User: The target is the NAC domain of Arabidopsis thaliana NAC domain-containing protein 86.

Target sequence: LPPGFRFHPTDEELITYYLKRKINGQEIELEIIPEVDLYKCEPWDLPGKSLIPSKDQEWFFFSPRDRKYPNGSRTNRATKGGYWKATGKDRRVSWRDRAIGTKKTLVYYRGRAPHGIRTGWVMHEYRLDESECEPSAFGMQDAYALCRVFKK

Starting minibinder: GAEEILAEFVREMGEAAARYGGIEGLRAQIEIAKRYVRQLAEAILRLQARLAASSSPEERRRIRREMEEYRQAILALHNIHEALVAEVRARQ

Predicted structure:
């Protein structure tokens, strides 16, 4: 692939262009970020679901959230073989001094919580701030998260 | 495979530039890039289904290589699309 042909969106671009449009039902011109329920997959299966190559071992997905599972938006991050565990504080993402969303970092552990074995799989989970939802999408800011998954 | 789809893409891009020219040609090319990205993504989905159904290590390896060819094509079209959008903006 020629130099400069890369997909390296910023945190702000991931939220303001990709996630916001997805949640508000707006068209994303090129649909290069697929929808994958990350909690029905193991992290090692995720690279095969990507639509773009990655030289940096990172992959991007929209992960749907089910509003019927109240703990699913906060604590239930289990997969069949392990679980994602949040590390550190959520980081605010801002655009022109306005908070537009948050970035959460998670690490995948194999086995059952809390006794799992830490792996090298890391995820940045981006969420849209409620203020960025259009009226037609009221209450839907958590319908999707945008996830950047990578392996250290 | 990906080479055949890319050959068709190049042909349509040339036809759009010849037919419309100027900014209208660029807009037509943007729409062509969008359509071919969808086609390539659908090809990847079909290959993913075949991979899930395959137990042959050799066949699985071939399918993964084919999928990577489609991924490279999608990234190339994404960058072409971004360049076309930038050119349209520069002319407005």
């Amino acid at each position: 692939l020629p130099p400069g042909f890369r997909f390296h969106p910023t945190d702000e671009e991931l939220i303001t262009y990709y996630l916001k449009r997805k949640i508000n039902g707006q068209e994303i011109e090129l649909e290069i970020i697929p929808e994958v329920d990350l909690y029905k997959c193991e992290p090692w299966d995720l690279p095969g679901k990507s639509l773009i190559p990655s030289k940096d071992q990172e992959w991007f997905f929209f992960s749907p959230r089910d509003r019927k599972y109240p703990n699913g938006s906060r604590t239930n991050r289990a997969t069949k073989g392990g679980y994602w565990k949040a590390t550190g504080k959520d980081r605010r993402v801002s655009w022109r001094d306005r908070a537009i969303g948050t970035k959460k970092t998670l690490v995948y552990y194999r086995g059952r919580a809390p006794h799992g074995i830490r792996t090298g799989w890391v995820m940045h989970e981006y969420r849209l701030d409620e203020s960025e939802c259009e009226p037609s999408a009221f209450g839907m800011q958590d319908a999707y998260a945008l996830c950047r998954v990578f392996k250290k | 495979g990906a080479e055949e789809i890319l050959a068709e893409f190049v042909r349509e891009m040339g036809e759009a530039a010849a037919r419309y020219g100027g900014i209208e040609g660029l807009r037509a090319q943007i729409e062509i890039a969008k359509r071919y990205v969808r086609q390539l993504a659908e090809a990847i989905l079909r290959l993913q289904a075949r991979l899930a159904a395959s137990s042959s290590p050799e066949e699985r390896r071939r399918i993964r290589r084919e999928m990577e060819e489609y991924r490279q094509a999608i990234l190339a079209l994404h960058n072409i699309h971004e360049a076309l959008v930038a050119e349209v903006r520069a002319r407005q």

All structures and binding outcomes here are computed, not measured.

In the first trial, does Lys34→Asn reduce the binder's affinity for the target?

Model: No, predicted affinity stays about the same. Lys34, in the binder's second helix, forms a salt bridge with target Glu27 and rests against target Glu29. Asn gives up the bridge but hydrogen-bonds to Glu29 and to the target backbone at Glu29 and Leu30, so one polar interaction may replace another. The starting design remains the template, the best design so far, on which each edit is made.

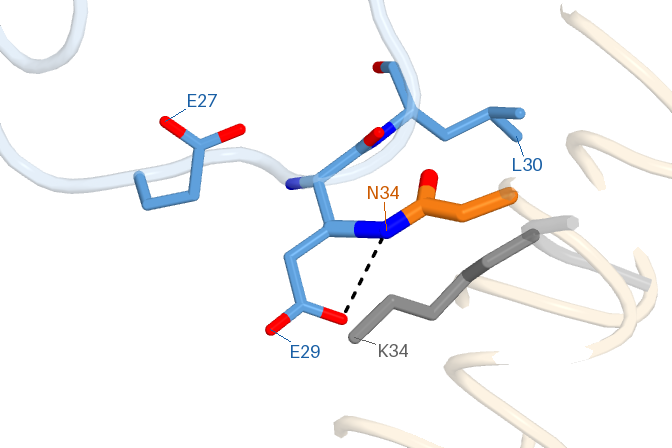
Lys34→Asn, with the old side chain in gray, the new one in orange, and target Glu27, Glu29 and Leu30 in blue. Throughout, dashed lines are the polar contacts of just the one model drawn; a bond that most other predictions lack is treated as absent in the text.

User: If we swap in Gln48→Gly, does the binder hold onto the target any differently?

Model: Not really; the modelled hold is much as before, and the template stays. Gln48, in the second helix, hydrogen-bonds to the backbone of target Gly48, whereas the new glycine makes no lasting contact. That bond may matter little, or new contacts from binder Glu68 to target Pro53 and Ser54 may compensate.

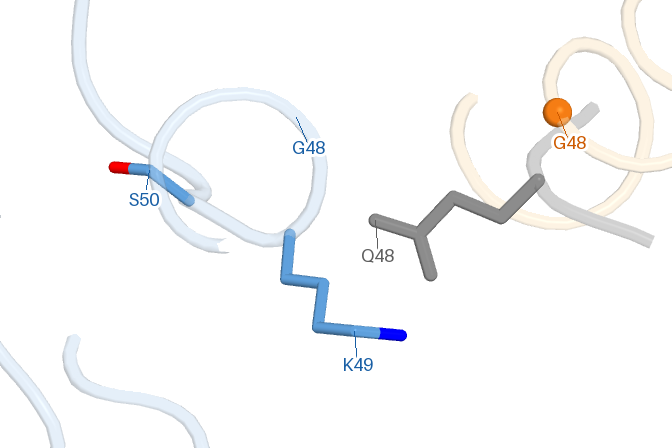
Binder Gln48→Gly beside target Gly48, Lys49 and Ser50.

User: Should His81→Phe be avoided?

Model: No, it slightly boosts predicted binding. His81, in the third helix, touches target Leu30. Phe keeps that contact and also reaches target Glu29, while binder Leu75 picks up target Phe7. A nonpolar ring plausibly suits the leucine and the carbon stretch of the glutamate better than a polar imidazole does. Phe81 joins the template.

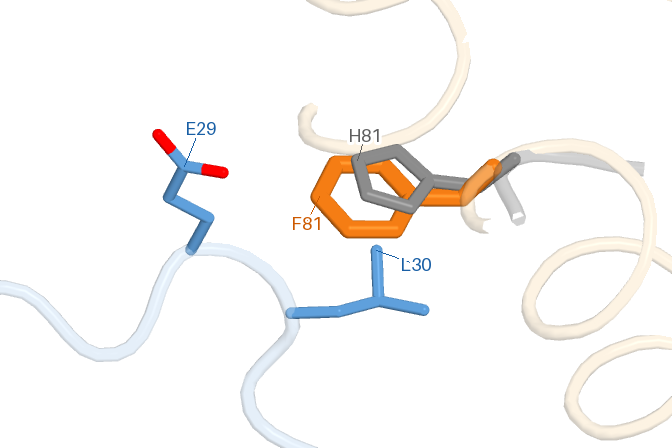
His81→Phe with target Glu29 and Leu30.

User: Does a variant with Arg71→Ser and Ile74→Met bind less or more avidly than the template?

Model: Far less avidly, by prediction. In the template's third helix, Arg71 hydrogen-bonds to the backbone of target Gly48 and Ser50 and lies along target Leu51, Ile52 and Pro53. Binder Ile74 meets target Ile32 and Leu51. The variant cannot be placed reliably on the target, so its contacts are unknown. Serine is probably too short to do the arginine's work, but the methionine could share the blame. Neither edit is kept.

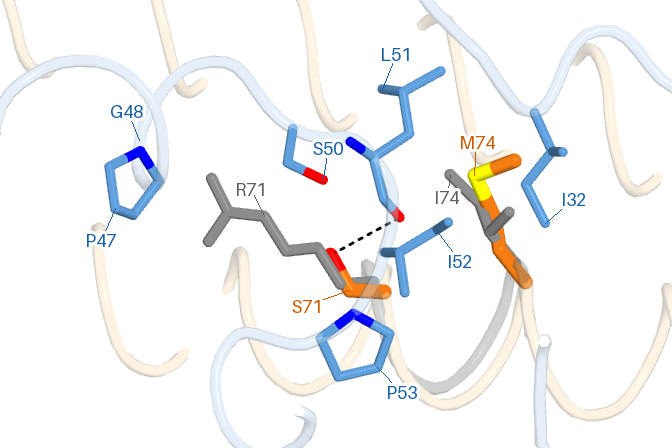
Arg71→Ser and Ile74→Met, with target residues including Ile32, Gly48, Ser50, Leu51 and Pro53.

User: Is the effect of His78→Tyr on affinity positive, negative, or null?

Model: Positive, in the predictions. At this third-helix position, both His and Tyr nestle against target Phe7, Leu30 and Ile32. The partners are unchanged, so they alone don't explain the gain, though the larger ring may fill this hydrophobic patch more fully. Tyr78 enters the template.

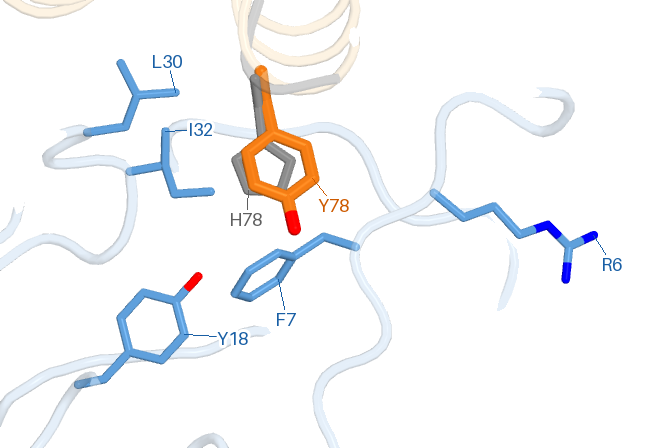
His78→Tyr among target Arg6, Phe7, Tyr18, Leu30 and Ile32.

User: Do Leu75→Tyr and Asn79→Ile together reduce affinity?

Model: Yes, they reduce predicted affinity. In the third helix, Leu75 touches target Phe5, Arg6 and Pro53, and Asn79 touches the same Phe5. Tyr keeps the leucine's partners, adds target Leu1, and hydrogen-bonds to the backbone of Phe5 and Arg6. Ile reaches target Leu1, Pro2 and Phe5. These added contacts don't account for a loss. Binder Phe81 does part from target Glu29, so the extra bulk may shift how the helix sits. The template is unchanged.

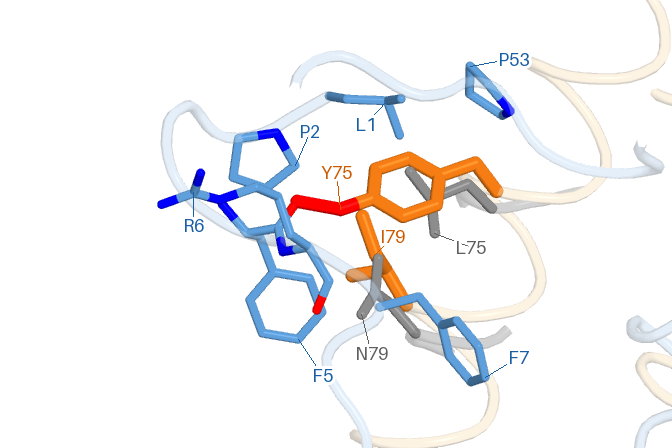
Leu75→Tyr and Asn79→Ile near target Leu1, Pro2, Phe5, Arg6, Phe7 and Pro53.

User: With Ile80→Glu and Val85→Lys swapped in, does the binder hold on any differently?

Model: Yes, it is predicted to hold on better. Neither original residue, both in the third helix, steadily touches the target, and nor does Glu80. Lys85, however, forms a salt bridge with target Glu29. A long, positive side chain reaching this acidic loop is the likeliest explanation, although neither edit is tried alone. Both are carried forward.

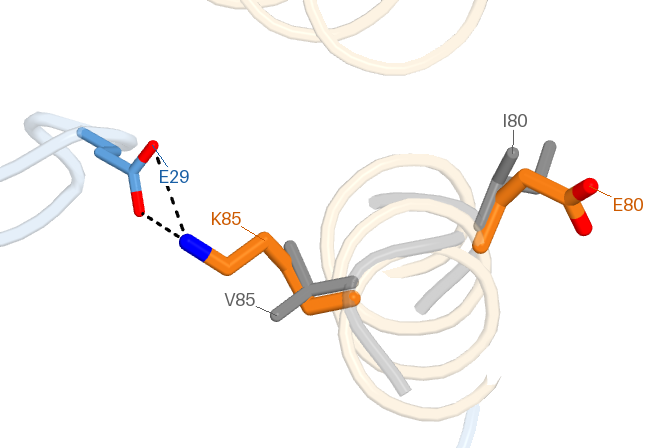
Val85→Lys and Ile80→Glu, shown with target Glu29.

User: Should Glu68→Ser be avoided?

Model: Not necessarily; it is about neutral for computed binding. Glu68, in the third helix, only grazes target Pro53 and Ser54, and the shorter serine has no stable contact, so there seems little to lose. A salt bridge also appears between binder Arg38 and target Glu31, without a net benefit. The template keeps Glu68.

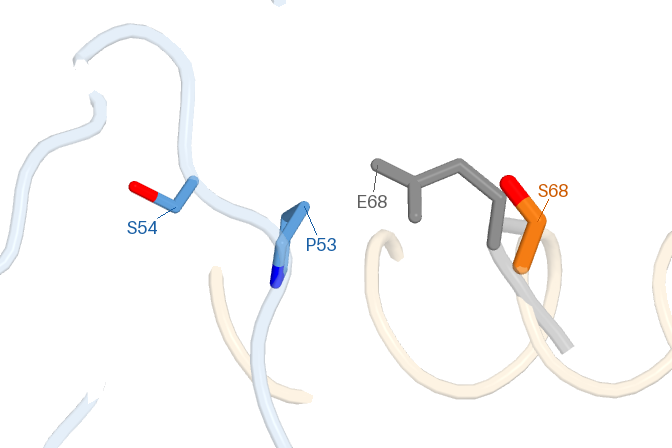
Glu68→Ser beside target Pro53 and Ser54.

User: Does the variant carrying Val10→Gln and Ala41→Val bind less or more avidly than the template?

Model: More avidly, as modelled. Binder position 10, in the first helix, has no steady target contact before or after. Position 41, in the second, meets target Leu51 as either Ala or Val. The branched valine may cover that leucine more snugly, even as binder Ile74 loses touch with it, but the contacts don't settle which edit helps. Both join the template.

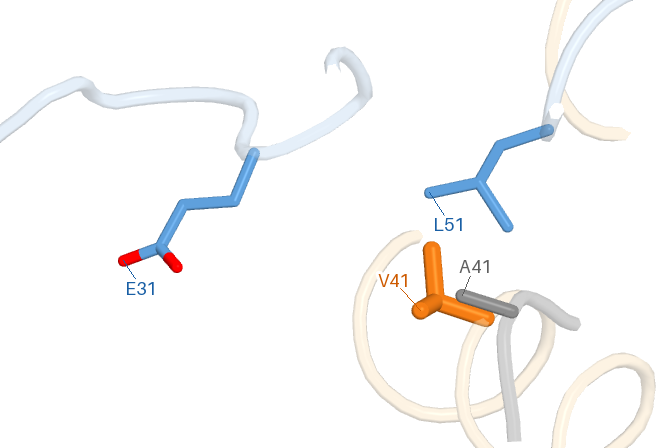
Ala41→Val with target Glu31 and Leu51.

User: Is the effect of Gln72→Glu positive, negative, or null?

Model: Essentially null for predicted affinity. Gln72, in the third helix, leans on target Pro53. Glu does too, and also touches target Leu1. The side chains are similar in size and the new charge forms no salt bridge, which may be why little changes. The template stands.

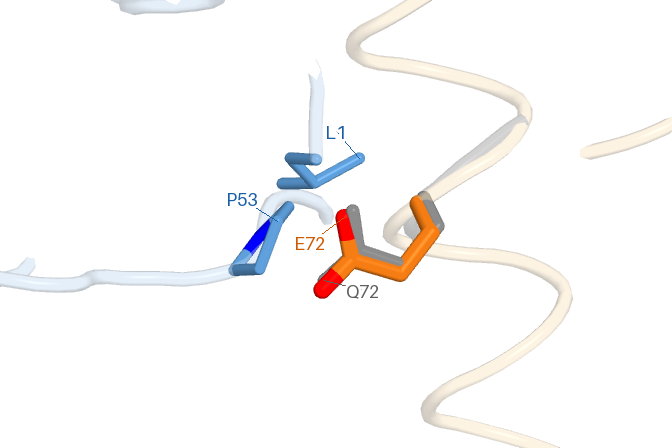
Gln72→Glu near target Leu1 and Pro53.

User: Does pairing Leu45→Arg with Gln72→Glu reduce affinity?

Model: No, it leaves expected affinity about as is. Position 45, in the second helix, makes no lasting target contact as Leu or Arg. Glu72 retains target Pro53 and here forms a salt bridge with target Lys55, so a new charge pair does not guarantee a predicted gain. Neither edit is adopted.

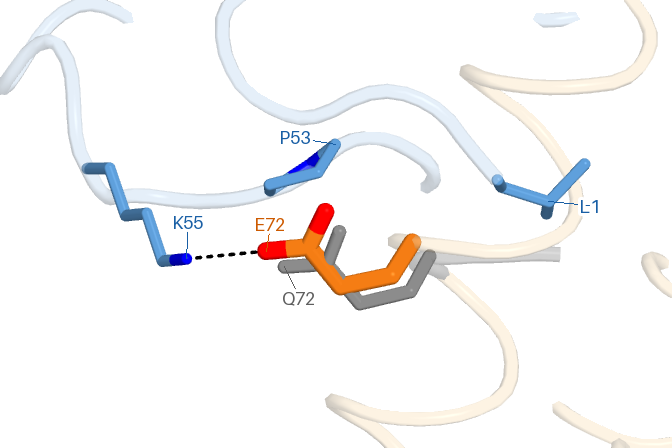
Gln72→Glu with target Leu1, Pro53 and Lys55.

User: If we swap in Glu58→Arg with Gln72→Glu, is the hold any different?

Model: Not really; it is computed to be much the same. The charge reversal at position 58, in the third helix, involves no steady target contact. Glu72 again touches target Pro53 and pairs with target Lys55, perhaps gaining too little to repay the cost of taking those charges out of water. The template stays.

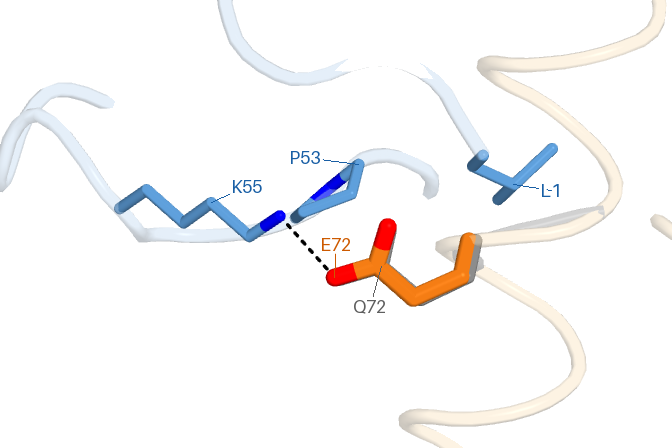
Gln72→Glu alongside target Leu1, Pro53 and Lys55.

User: Should the combination of Ala76→Ile and Asn79→Val be avoided?

Model: Not necessarily; the prediction is roughly neutral. Both sit in the third helix. Ala76 has no stable contact in the template, whereas Ile reaches target Leu1, and Val79 touches target Phe5 just as Asn does. Meanwhile binder Lys34 loses target Leu30 and binder Leu75 loses target Arg6, so gains and losses may cancel. Neither edit is kept.

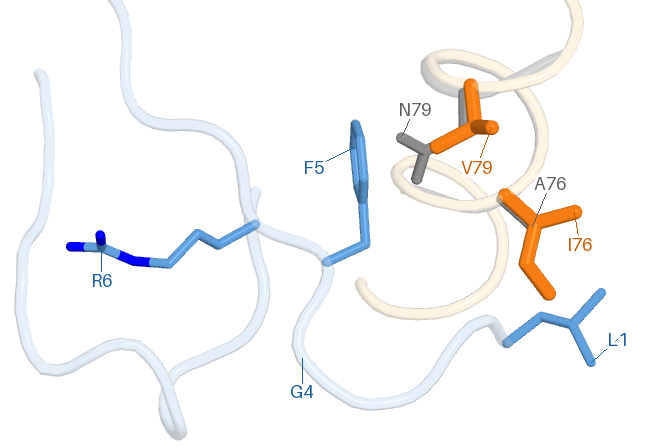
Asn79→Val and Ala76→Ile near target Leu1, Gly4, Phe5 and Arg6.

User: Is the effect of Met67→Ala plus Gln72→Glu positive, negative, or null?

Model: Close to null, by prediction. Neither Met nor Ala at position 67, in the third helix, steadily engages the target, and Glu72 simply preserves the contact with target Pro53. Binder Ile74 trades target Ile32 for Leu51, plausibly an even hydrophobic exchange. The template is retained.

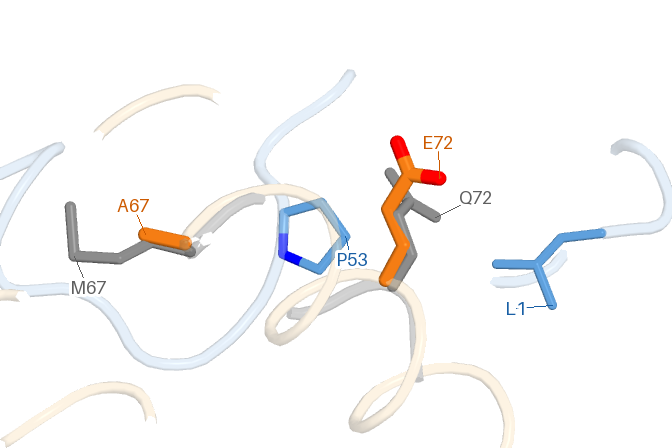
Gln72→Glu and Met67→Ala with target Leu1 and Pro53.

User: Which design is best overall?

Model: It is the template carrying Val10→Gln, Ala41→Val, His78→Tyr, Ile80→Glu, His81→Phe and Val85→Lys. It is predicted to bind far better than the starting design, and its interface is modelled with confidence.

Final sequence: GAEEILAEFQREMGEAAARYGGIEGLRAQIEIAKRYVRQLVEAILRLQARLAASSSPEERRRIRREMEEYRQAILALYNEFEALKAEVRARQ

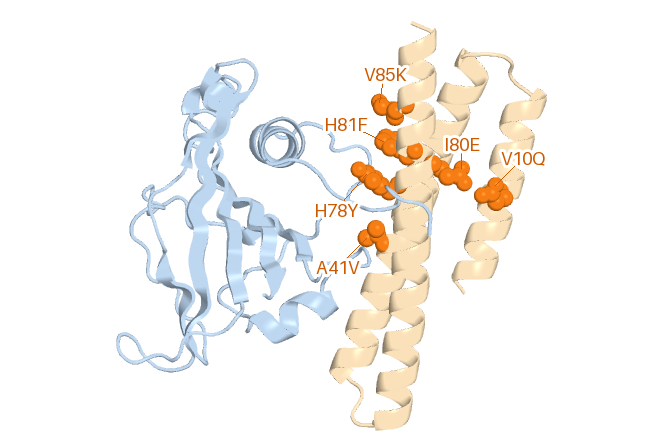
The whole final complex, with the target in pale blue, the binder in pale orange, and side chains that differ from the start as orange spheres.

User: What does this target want from a binder?

Model: The predictions favor nonpolar side chains on the second and third helices covering the hydrophobic residues of the target's loops. Binder Tyr78 meets target Phe7, Leu30 and Ile32, and binder Phe81 meets target Glu29 and Leu30. Each is favored over histidine as a single edit, Phe81 only slightly. Aliphatic residues complete the cover: binder Val37 on target Leu30, Val41 and Ile44 on target Leu51, Ile74 on target Ile32, and Leu75 on target Phe5, Arg6 and Pro53.

Around that core, the favored design uses long, positive side chains. Binder Arg71 bonds to the target backbone at Gly48 and Ser50, and binder Lys85 pairs with target Glu29. Binder Lys34 pairs with target Glu27, though Asn does about as well there. Lys85 and Val41 are each supported only together with a second edit, Glu80 and Gln10 respectively.

The predictions most disfavor replacing binder Arg71 and Ile74 together with Ser and Met, and they also disfavor Tyr75 combined with Ile79, despite the added contacts. The edits tried at binder positions 48, 68 and 72 make little predicted difference, and no variant reaching toward target Leu1 or Lys55 brings a predicted gain.